Client: Which surface of the target does this binder cover?

Consultant: The target is a polysaccharide biosynthesis protein from Bacteroidota, possibly a single domain of it. The 70-residue minibinder lays its second helix across hydrophobic side chains on the target's strands, with a target helix along one side and the C-terminal loop along another. Every structure and outcome here comes from computation, and none reflects a measured affinity.

Client: The target sequence is MKIGIVFSGGGHYLEAMNACRTLVGQGQHSFFYVTYRQKHPPGGGARVHYVAHPKHGWAARRLWLLLINFVQSLAVYAKEKPDLIISTGADVTLSIMLITKLFGKKVVFIESGANVTQPSLTGRLIYRFADLFIIQWQELKTHYPRAIYGGPLL

The starting binder is SGSELPEDIRALLPDDPRAAEIIEIWAVIFYDMQRLDRARGGLPDDEEGAADVLAQIRGIVEQTVAAYRQ

A model of the two together, with the target as the first chain:
Amino acid sequence: MKIGIVFSGGGHYLEAMNACRTLVGQGQHSFFYVTYRQKHPPGGGARVHYVAHPKHGWAARRLWLLLINFVQSLAVYAKEKPDLIISTGADVTLSIMLITKLFGKKVVFIESGANVTQPSLTGRLIYRFADLFIIQWQELKTHYPRAIYGGPLL
Amino acid sequence: SGSELPEDIRALLPDDPRAAEIIEIWAVIFYDMQRLDRARGGLPDDEEGAADVLAQIRGIVEQTVAAYRQ
Repeated sequence: MKIGIVFSGGGHYLEAMNACRTLVGQGQHSFFYVTYRQKHPPGGGARVHYVAHPKHGWAARRLWLLLINFVQSLAVYAKEKPDLIISTGADVTLSIMLITKLFGKKVVFIESGANVTQPSLTGRLIYRFADLFIIQWQELKTHYPRAIYGGPLL
Repeated sequence: SGSELPEDIRALLPDDPRAAEIIEIWAVIFYDMQRLDRARGGLPDDEEGAADVLAQIRGIVEQTVAAYRQ
């Protein structure tokens, strides 16, 4: 299969690498990454695609960055044609997940460990569409009753 | 790894090869998550611990197959 591993920066990146370590190491699938440009880009041999980071700020600017991110994510989807997207959040990954579901493909979403008791916005939006929704803290079961507890990644 | 799933777990997989492959991928993700969680807790990597992880993987596979079949 072709699998996209998509993440935001910092802890989201580390969570994605920890969750997918064995899957990538098996060598049974081809992989690509989707994230935003950062000071320390992801290492390794897999292709990296960069999309706009919908930064916090003025609502109009944030909306515009989300639209740019959506167009870029659509281009990535067209280039890679993934069978599965695995995301550790945040909003930088929302468009590629939605596009993947729109084309009838599979999405795994892992709510970040930073979200101990409160859902992320991205998690709330993708919860009803994800094929597998994983939480790192049992306290999130009250917000995500059908989520699967996987334990902390960090 | 997902290639090392026990036969009793593999027997739960759907007949559709693509659906089965996706479910195995989810099992591998969960396996890594559980290994990290156990290591963080200082739990030994012994047969009892492996059996506990496999029991949780079995539950995940059952839930996923049920959801896939609608």

Each variant is compared with the parent, the best design so far. What happens with I to M at position 22 and R to L at position 40?

Consultant: In the parent, I22 rests against target M1 and K106, while R40 hydrogen-bonds to the backbone of target P152 and L154. Computed binding goes down. The variant has no reliable placement on the target, so its contacts are unknown. Leucine cannot make arginine's side-chain hydrogen bonds, but either swap could be responsible.

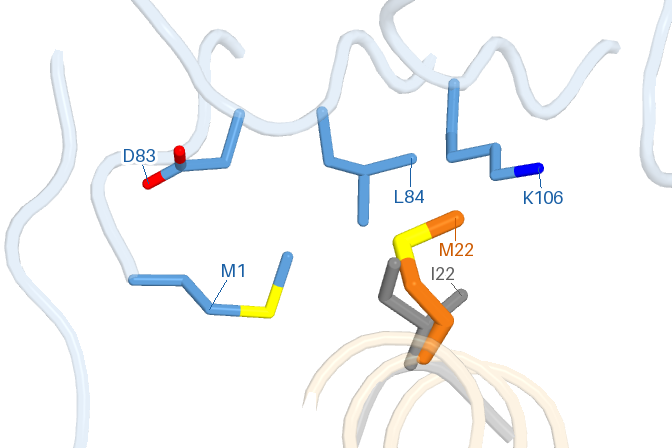
I to M at position 22 near target M1 and K106, with the old side chain gray, the new one orange and target residues blue. Here and below, any dashes link polar atoms that lie close in one sampled model; the text counts only contacts that most of the models share.

Client: And S to Q at position 1, with R to I at position 40?

Consultant: Binder S1 sits in a loop with no lasting target contact, and R40 reaches the target's C-terminal loop. This variant is predicted to bind worse. Its docking is uncertain, so no contacts explain the drop, though position 40 is common to both losses.

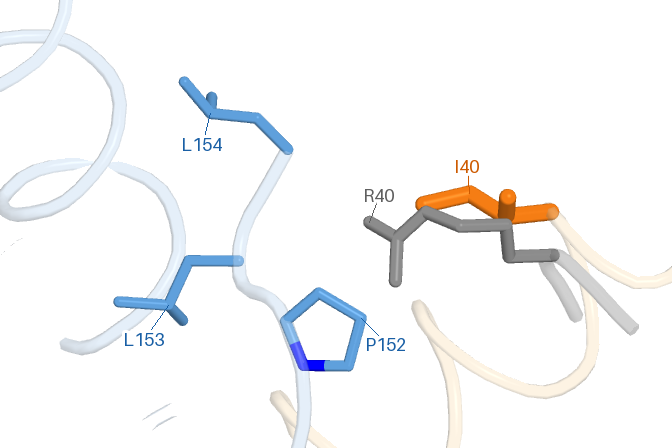
R to I at position 40 beside target P152, L153 and L154.

Client: What about I to V at position 22 and D to N at position 37?

Consultant: I22 touches target M1 and K106, whereas D37 only grazes target Y149, G151 and P152. Computed binding is about level, and the parent stays. There is no dependable structure to inspect, but both swaps are conservative, which may be why they matter little.

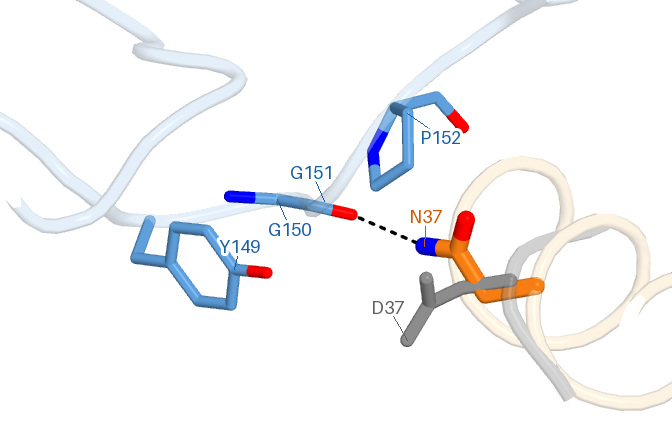
D to N at position 37 near target Y149, G151 and P152.

Client: How does I to L at position 25 fare with R to V at position 40?

Consultant: I25 nestles among target M1, L23, H29 and L84, and R40 lies along target P152 and L154. By the model, the variant is less likely to bind. No clear binding arrangement emerges, so the effect of altered branching at 25 cannot be told from that of valine at 40.

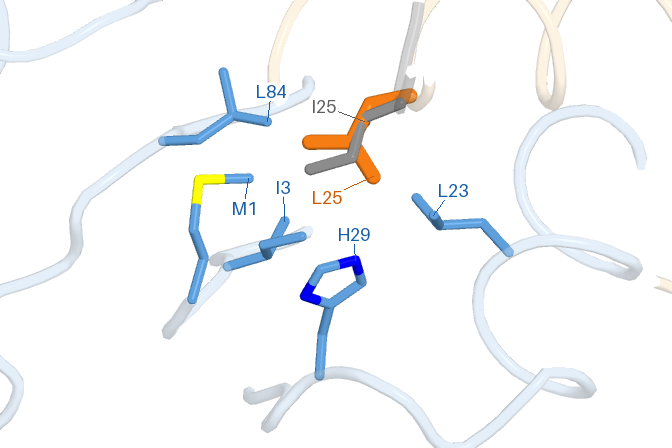
I to L at position 25 among target M1, I3, L23, H29 and L84.

Client: What comes of G to R at position 41 and I to F at position 60?

Consultant: G41 has no consistent partner, while I60, on the binder's third helix, contacts target I148. Computed binding goes up sharply, and both swaps enter the new parent. F60 spans target L132 and I148, whereas R41 makes no steady contact. Binder I25 trades target M1 for I3, and binder F30 leaves target G150. The larger ring plausibly covers more hydrophobic surface, but replacing glycine may also steady the helix, so neither swap gets sole credit.

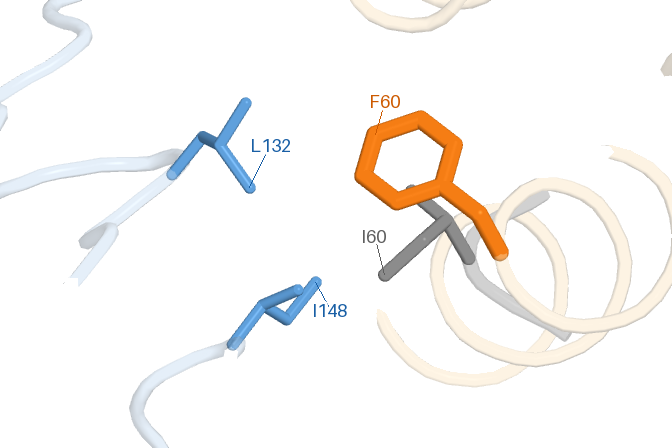
I to F at position 60 beside target L132 and I148.

Client: From that parent, what about D to S at position 32 and R to V at position 40?

Consultant: D32 sits against target T22 and hydrogen-bonds to both its side chain and its backbone. R40 bonds to the backbone of target P152, L153 and L154. The variant is predicted to bind far worse. S32 still bonds to target T22 but loses the backbone bond and the packing. V40 only brushes target P152, which binder D37 now leans on. Loosening two polar attachments together may account for the large drop.

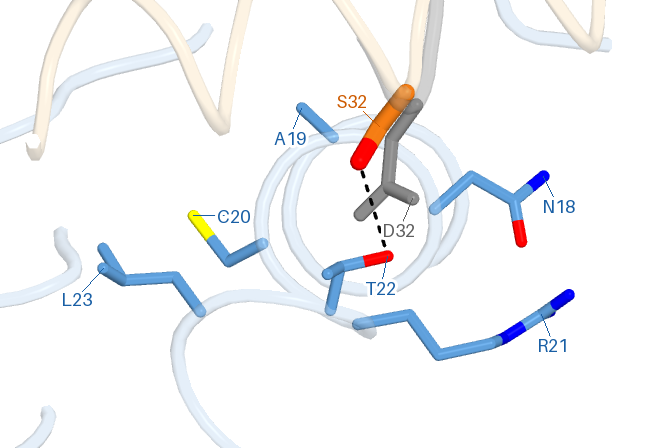
D to S at position 32 near target T22 and its helical neighbors.

Client: And E to V at position 21 with I to Y at position 25?

Consultant: E21 lies against target M1 and H29, and I25 fits among target I3, L23, H29 and L84. Computed binding goes down steeply. The model finds no convincing pose. Tyrosine may be too bulky for the space isoleucine fills, but no contacts confirm that, and losing the glutamate could also matter.

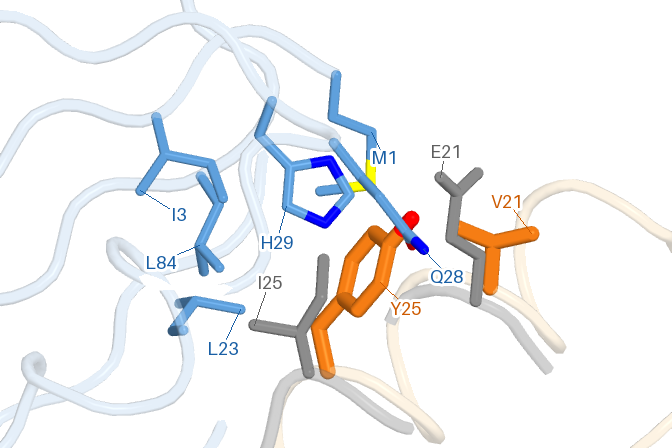
I to Y at position 25 and E to V at position 21 near target M1, I3, L23, H29 and L84.

Client: What do G to R at position 2 and L to F at position 36 do?

Consultant: G2 skims target Q28, and L36 rests on target N18. The pair is predicted to bind worse. R2 finds no regular partner and F36 still meets target N18, so the contacts leave the loss unexplained.

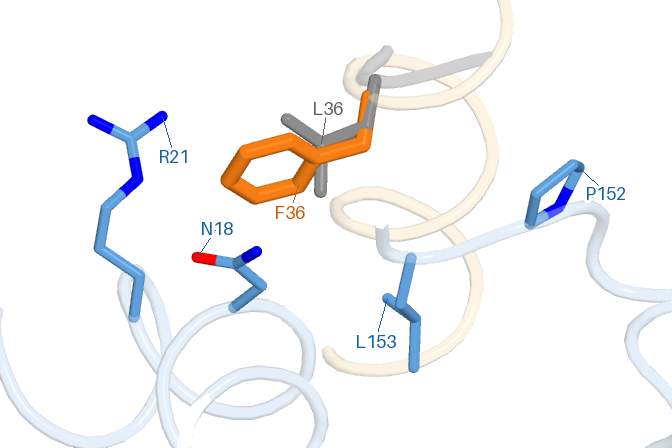
L to F at position 36 near target N18, R21, P152 and L153.

Client: How about W to Y at position 26 and T to Q at position 64?

Consultant: W26 covers target V108, D131 and L132, while T64 hardly reaches target I148. This variant is more likely to bind, by the model, and becomes the parent. Y26 keeps target V108 and L132 but leaves D131, and Q64 lightly touches target L132 and I148. A smaller aromatic ring may suit this patch, though the two swaps are never tested apart.

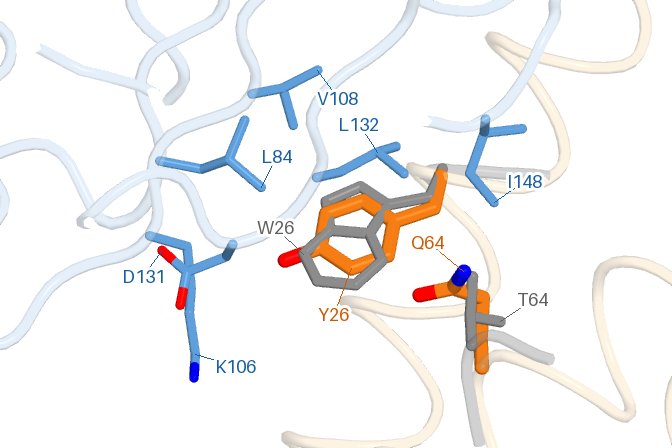
W to Y at position 26 and T to Q at position 64 near target V108, D131, L132 and I148.

Client: What follows from S to Y at position 1 and R to F at position 41?

Consultant: Both old residues make only glancing contact, S1 with target Q26 and R41 with target Y149. The result is predicted to bind much worse. Y1 has no stable contact, while F41 settles on target P152. The contacts do not explain so large a fall, but they show that added packing need not improve a design.

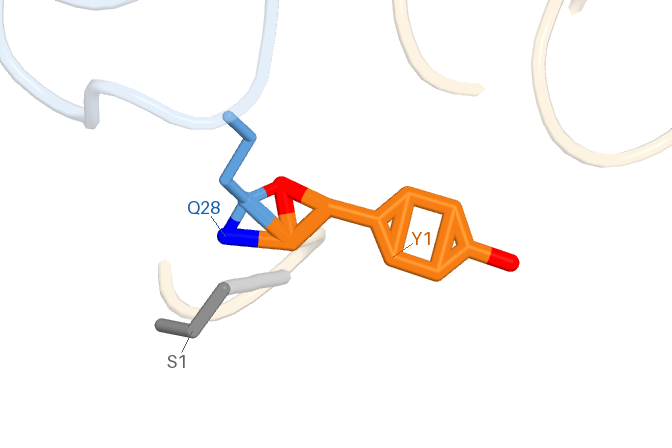
S to Y at position 1, shown with target Q28.

Client: And R to E at position 18 together with R to A at position 40?

Consultant: R18 touches target M1 and forms a salt bridge with target D83, though it also lies near the target's positive K105. In this parent, R40 rests on target P152 and L154. Computed binding hardly moves, so the parent is kept. E18 just grazes target M1, A40 just grazes target P152, and binder D37 moves against that proline. Relief of repulsion may offset the lost salt bridge. Unless the swaps cancel, neither arginine is essential, so the earlier losses may reflect what replaces R40 or the accompanying swaps.

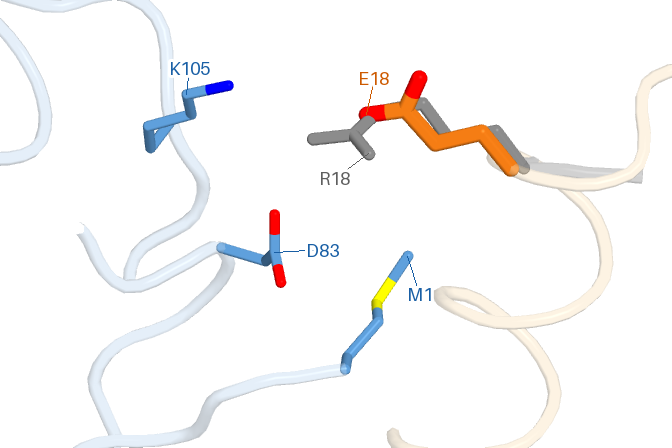
R to E at position 18 near target M1, D83 and K105.

Client: What about V to K at position 28 and F to M at position 60?

Consultant: V28 contacts target T22, L23 and Q26, and F60 bridges target L132 and I148. Computed binding goes down. K28 hydrogen-bonds to target Q26 and Q28 but gives up T22 and L23, and M60 scarcely reaches target I148. Elsewhere, binder E21 bonds to target H29, and binder F30 and D37 pick up target G150 and P152. These gains apparently fail to repay the lost hydrophobic packing.

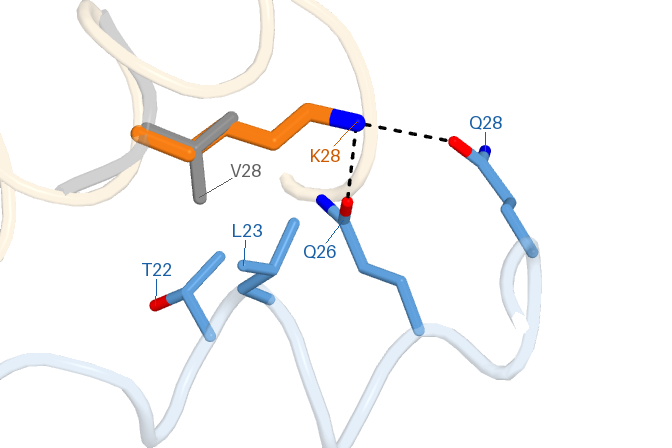
V to K at position 28 near target T22, L23, Q26 and Q28.

Client: How do R to W at position 40 and R to P at position 41 fare?

Consultant: R40 lies on target P152 and L154, with R41 faintly touching target Y149. By the model, this variant is far less likely to bind. Neither new residue holds a target contact, and binder I25 loses target L84. Proline lacks the backbone hydrogen that helical bonding uses, so it may distort the helix end, and tryptophan may also fit poorly.

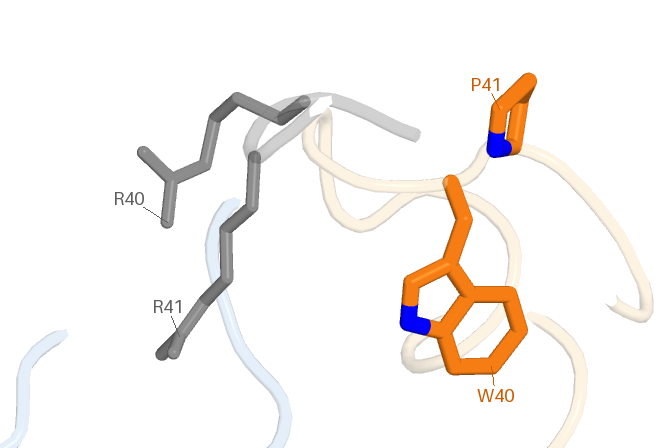
R to W at position 40 and R to P at position 41, with the old binder laid onto the new pose.

Client: What happens with I to V at position 25 and V to L at position 28?

Consultant: I25 sits among target I3, L23, H29 and L84, and V28 against target T22, L23 and Q26. The variant is predicted to bind about as well as the parent, which stays. V25 keeps the same partners and adds target M1, while L28 holds only target L23. Modest changes in aliphatic size seem tolerable here.

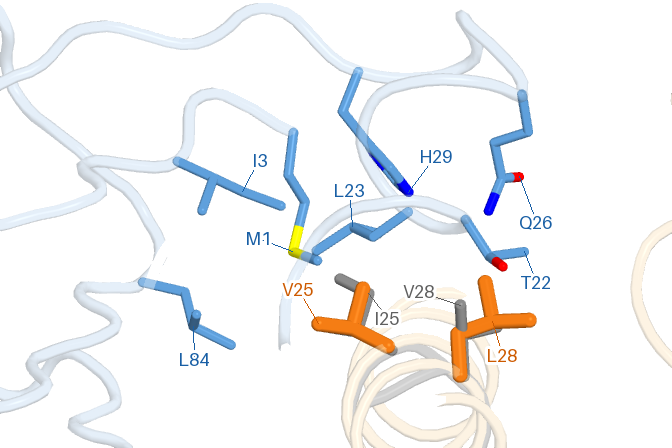
I to V at position 25 and V to L at position 28 near target I3, T22, L23, H29 and L84.

Client: And I to V at position 22 with Q to V at position 34?

Consultant: I22 meets target M1 and K106, and Q34 hydrogen-bonds to the backbone of target G150. Computed binding is essentially unchanged, and neither swap is kept. V22 retains both partners, while V34 loses the bond and merely brushes target G150. That bond probably adds little, perhaps because water can substitute for it.

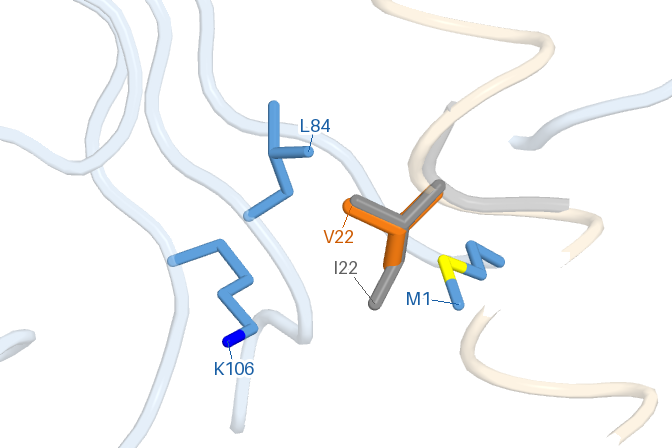
I to V at position 22 near target M1, L84 and K106.

Client: What does S to F at position 3 do alone?

Consultant: S3, in the binder's opening loop, has no persistent target contact. Computed binding goes up, making this the new parent. F3 forms a backbone hydrogen bond with target Q26, binder S1 comes to rest on target T22, and binder R40 regains a bond to the backbone of target P152. The gain belongs to this swap, but since the ring cannot make that backbone bond, it may act by repositioning the loop.

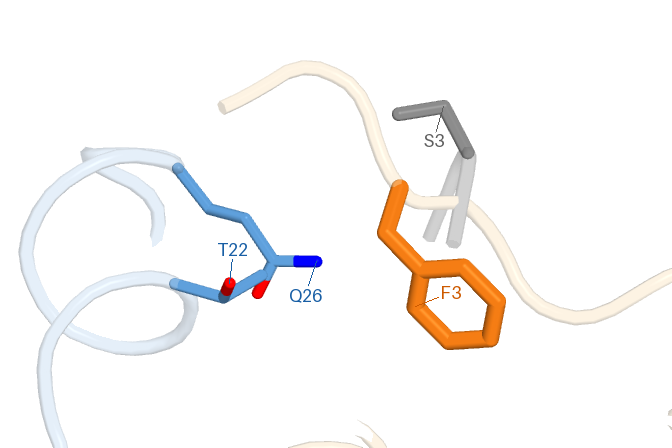
S to F at position 3 near target T22 and Q26, with the old binder laid onto the new pose.

Client: What about V to A at position 28 and R to A at position 40?

Consultant: V28 touches target T22, L23 and Q26, while R40 bonds to the backbone of target P152, L153 and L154. The variant is about as likely to bind, by the model, and the parent stands. A28 keeps only target L23, and A40 is almost clear of target P152. Binder L36 and D37 gain contact with target L153 and P152 respectively, which may compensate.

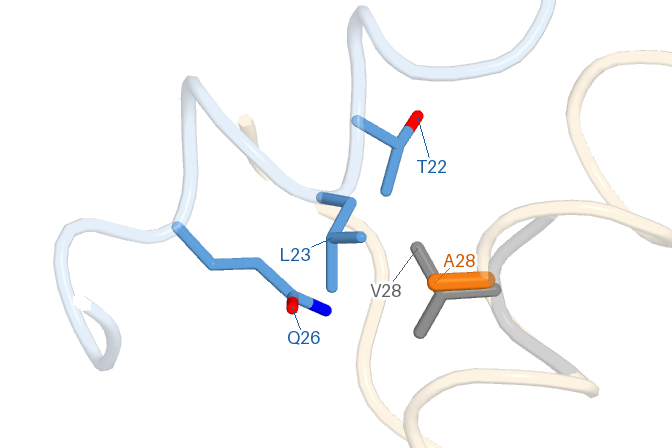
V to A at position 28 near target T22, L23 and Q26.

Client: And V to L at position 28 by itself?

Consultant: The valine again lies against target T22, L23 and Q26. Computed binding holds steady, so V28 stays. Leucine keeps target L23 and Q26 but loses T22. Alanine, valine and leucine all reach target L23, which may be what this position mainly needs.

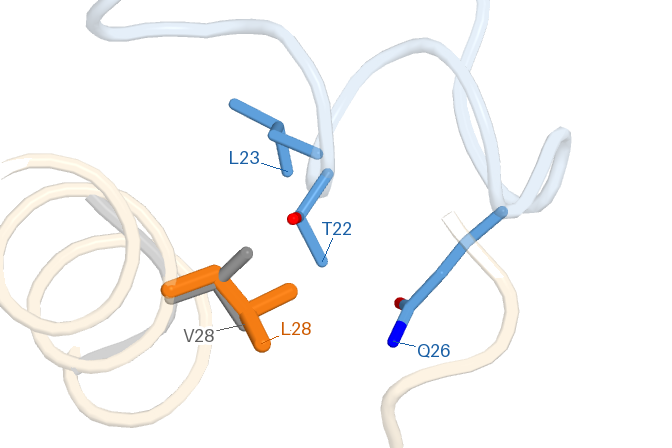
V to L at position 28 beside target T22, L23 and Q26.

Client: How does L to T at position 36 fare?

Consultant: L36 leans on target N18. The variant is predicted to bind much like the parent and is not carried forward. T36 contacts target L153 instead, binder D32 gains target A19, and binder R40 loses its bond to target P152. These small changes may balance out.

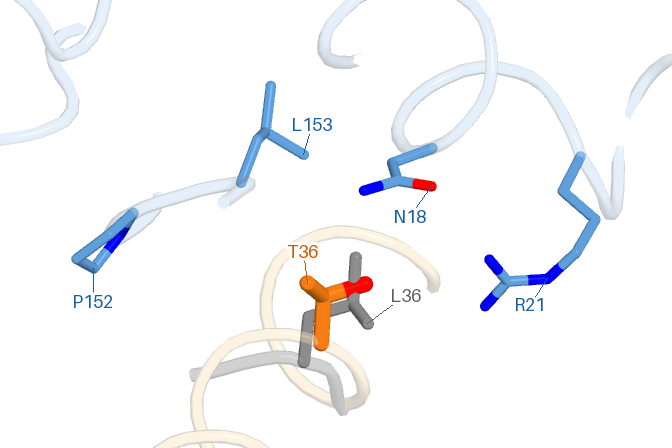
L to T at position 36 near target N18, R21, P152 and L153.

Client: Which design comes out best overall?

Consultant: The one carrying S to F at position 3, W to Y at position 26, G to R at position 41, I to F at position 60 and T to Q at position 64. It is predicted to bind far better than the start, with a confidently modelled interface in which binder R41 now hydrogen-bonds to target Y149.

Its sequence is SGFELPEDIRALLPDDPRAAEIIEIYAVIFYDMQRLDRARRGLPDDEEGAADVLAQIRGFVEQQVAAYRQ

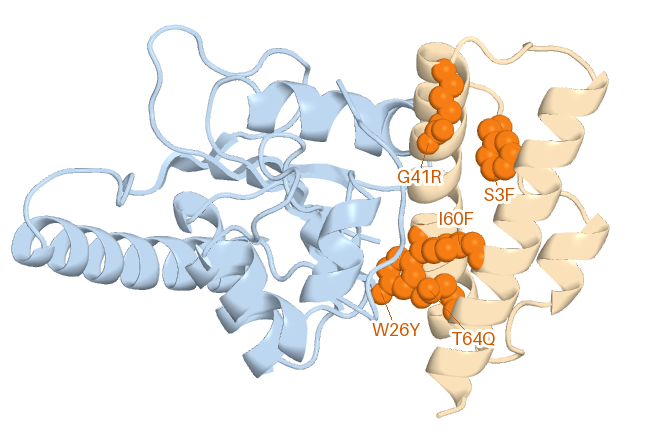
The whole final complex, with the target pale blue, the binder pale orange and side chains that differ from the start as orange spheres.

Client: So what does this target want from a binder?

Consultant: The predictions favor a hydrophobic helix face, with compact aliphatic residues at binder positions 25 and 28 around target L23. Binder I29, F30 and M33 continue that face, though no variant tests them. Aromatic Y26 and F60 flank target L132, each favored as part of a pair, with Q64 and R41 respectively. Phenylalanine at 3 is favored on its own.

At the rim, binder D32 seems worth keeping for its hydrogen bonds to target T22, while positions 18, 22, 34 and 36 tolerate some change. Position 40 accepts arginine or alanine, but every variant with a larger hydrophobic residue there is predicted to bind worse. The predictions also disfavor tyrosine at 25, lysine at 28, phenylalanine at 36, proline or phenylalanine at 41, and methionine at 60, although each of these warnings rests on paired swaps.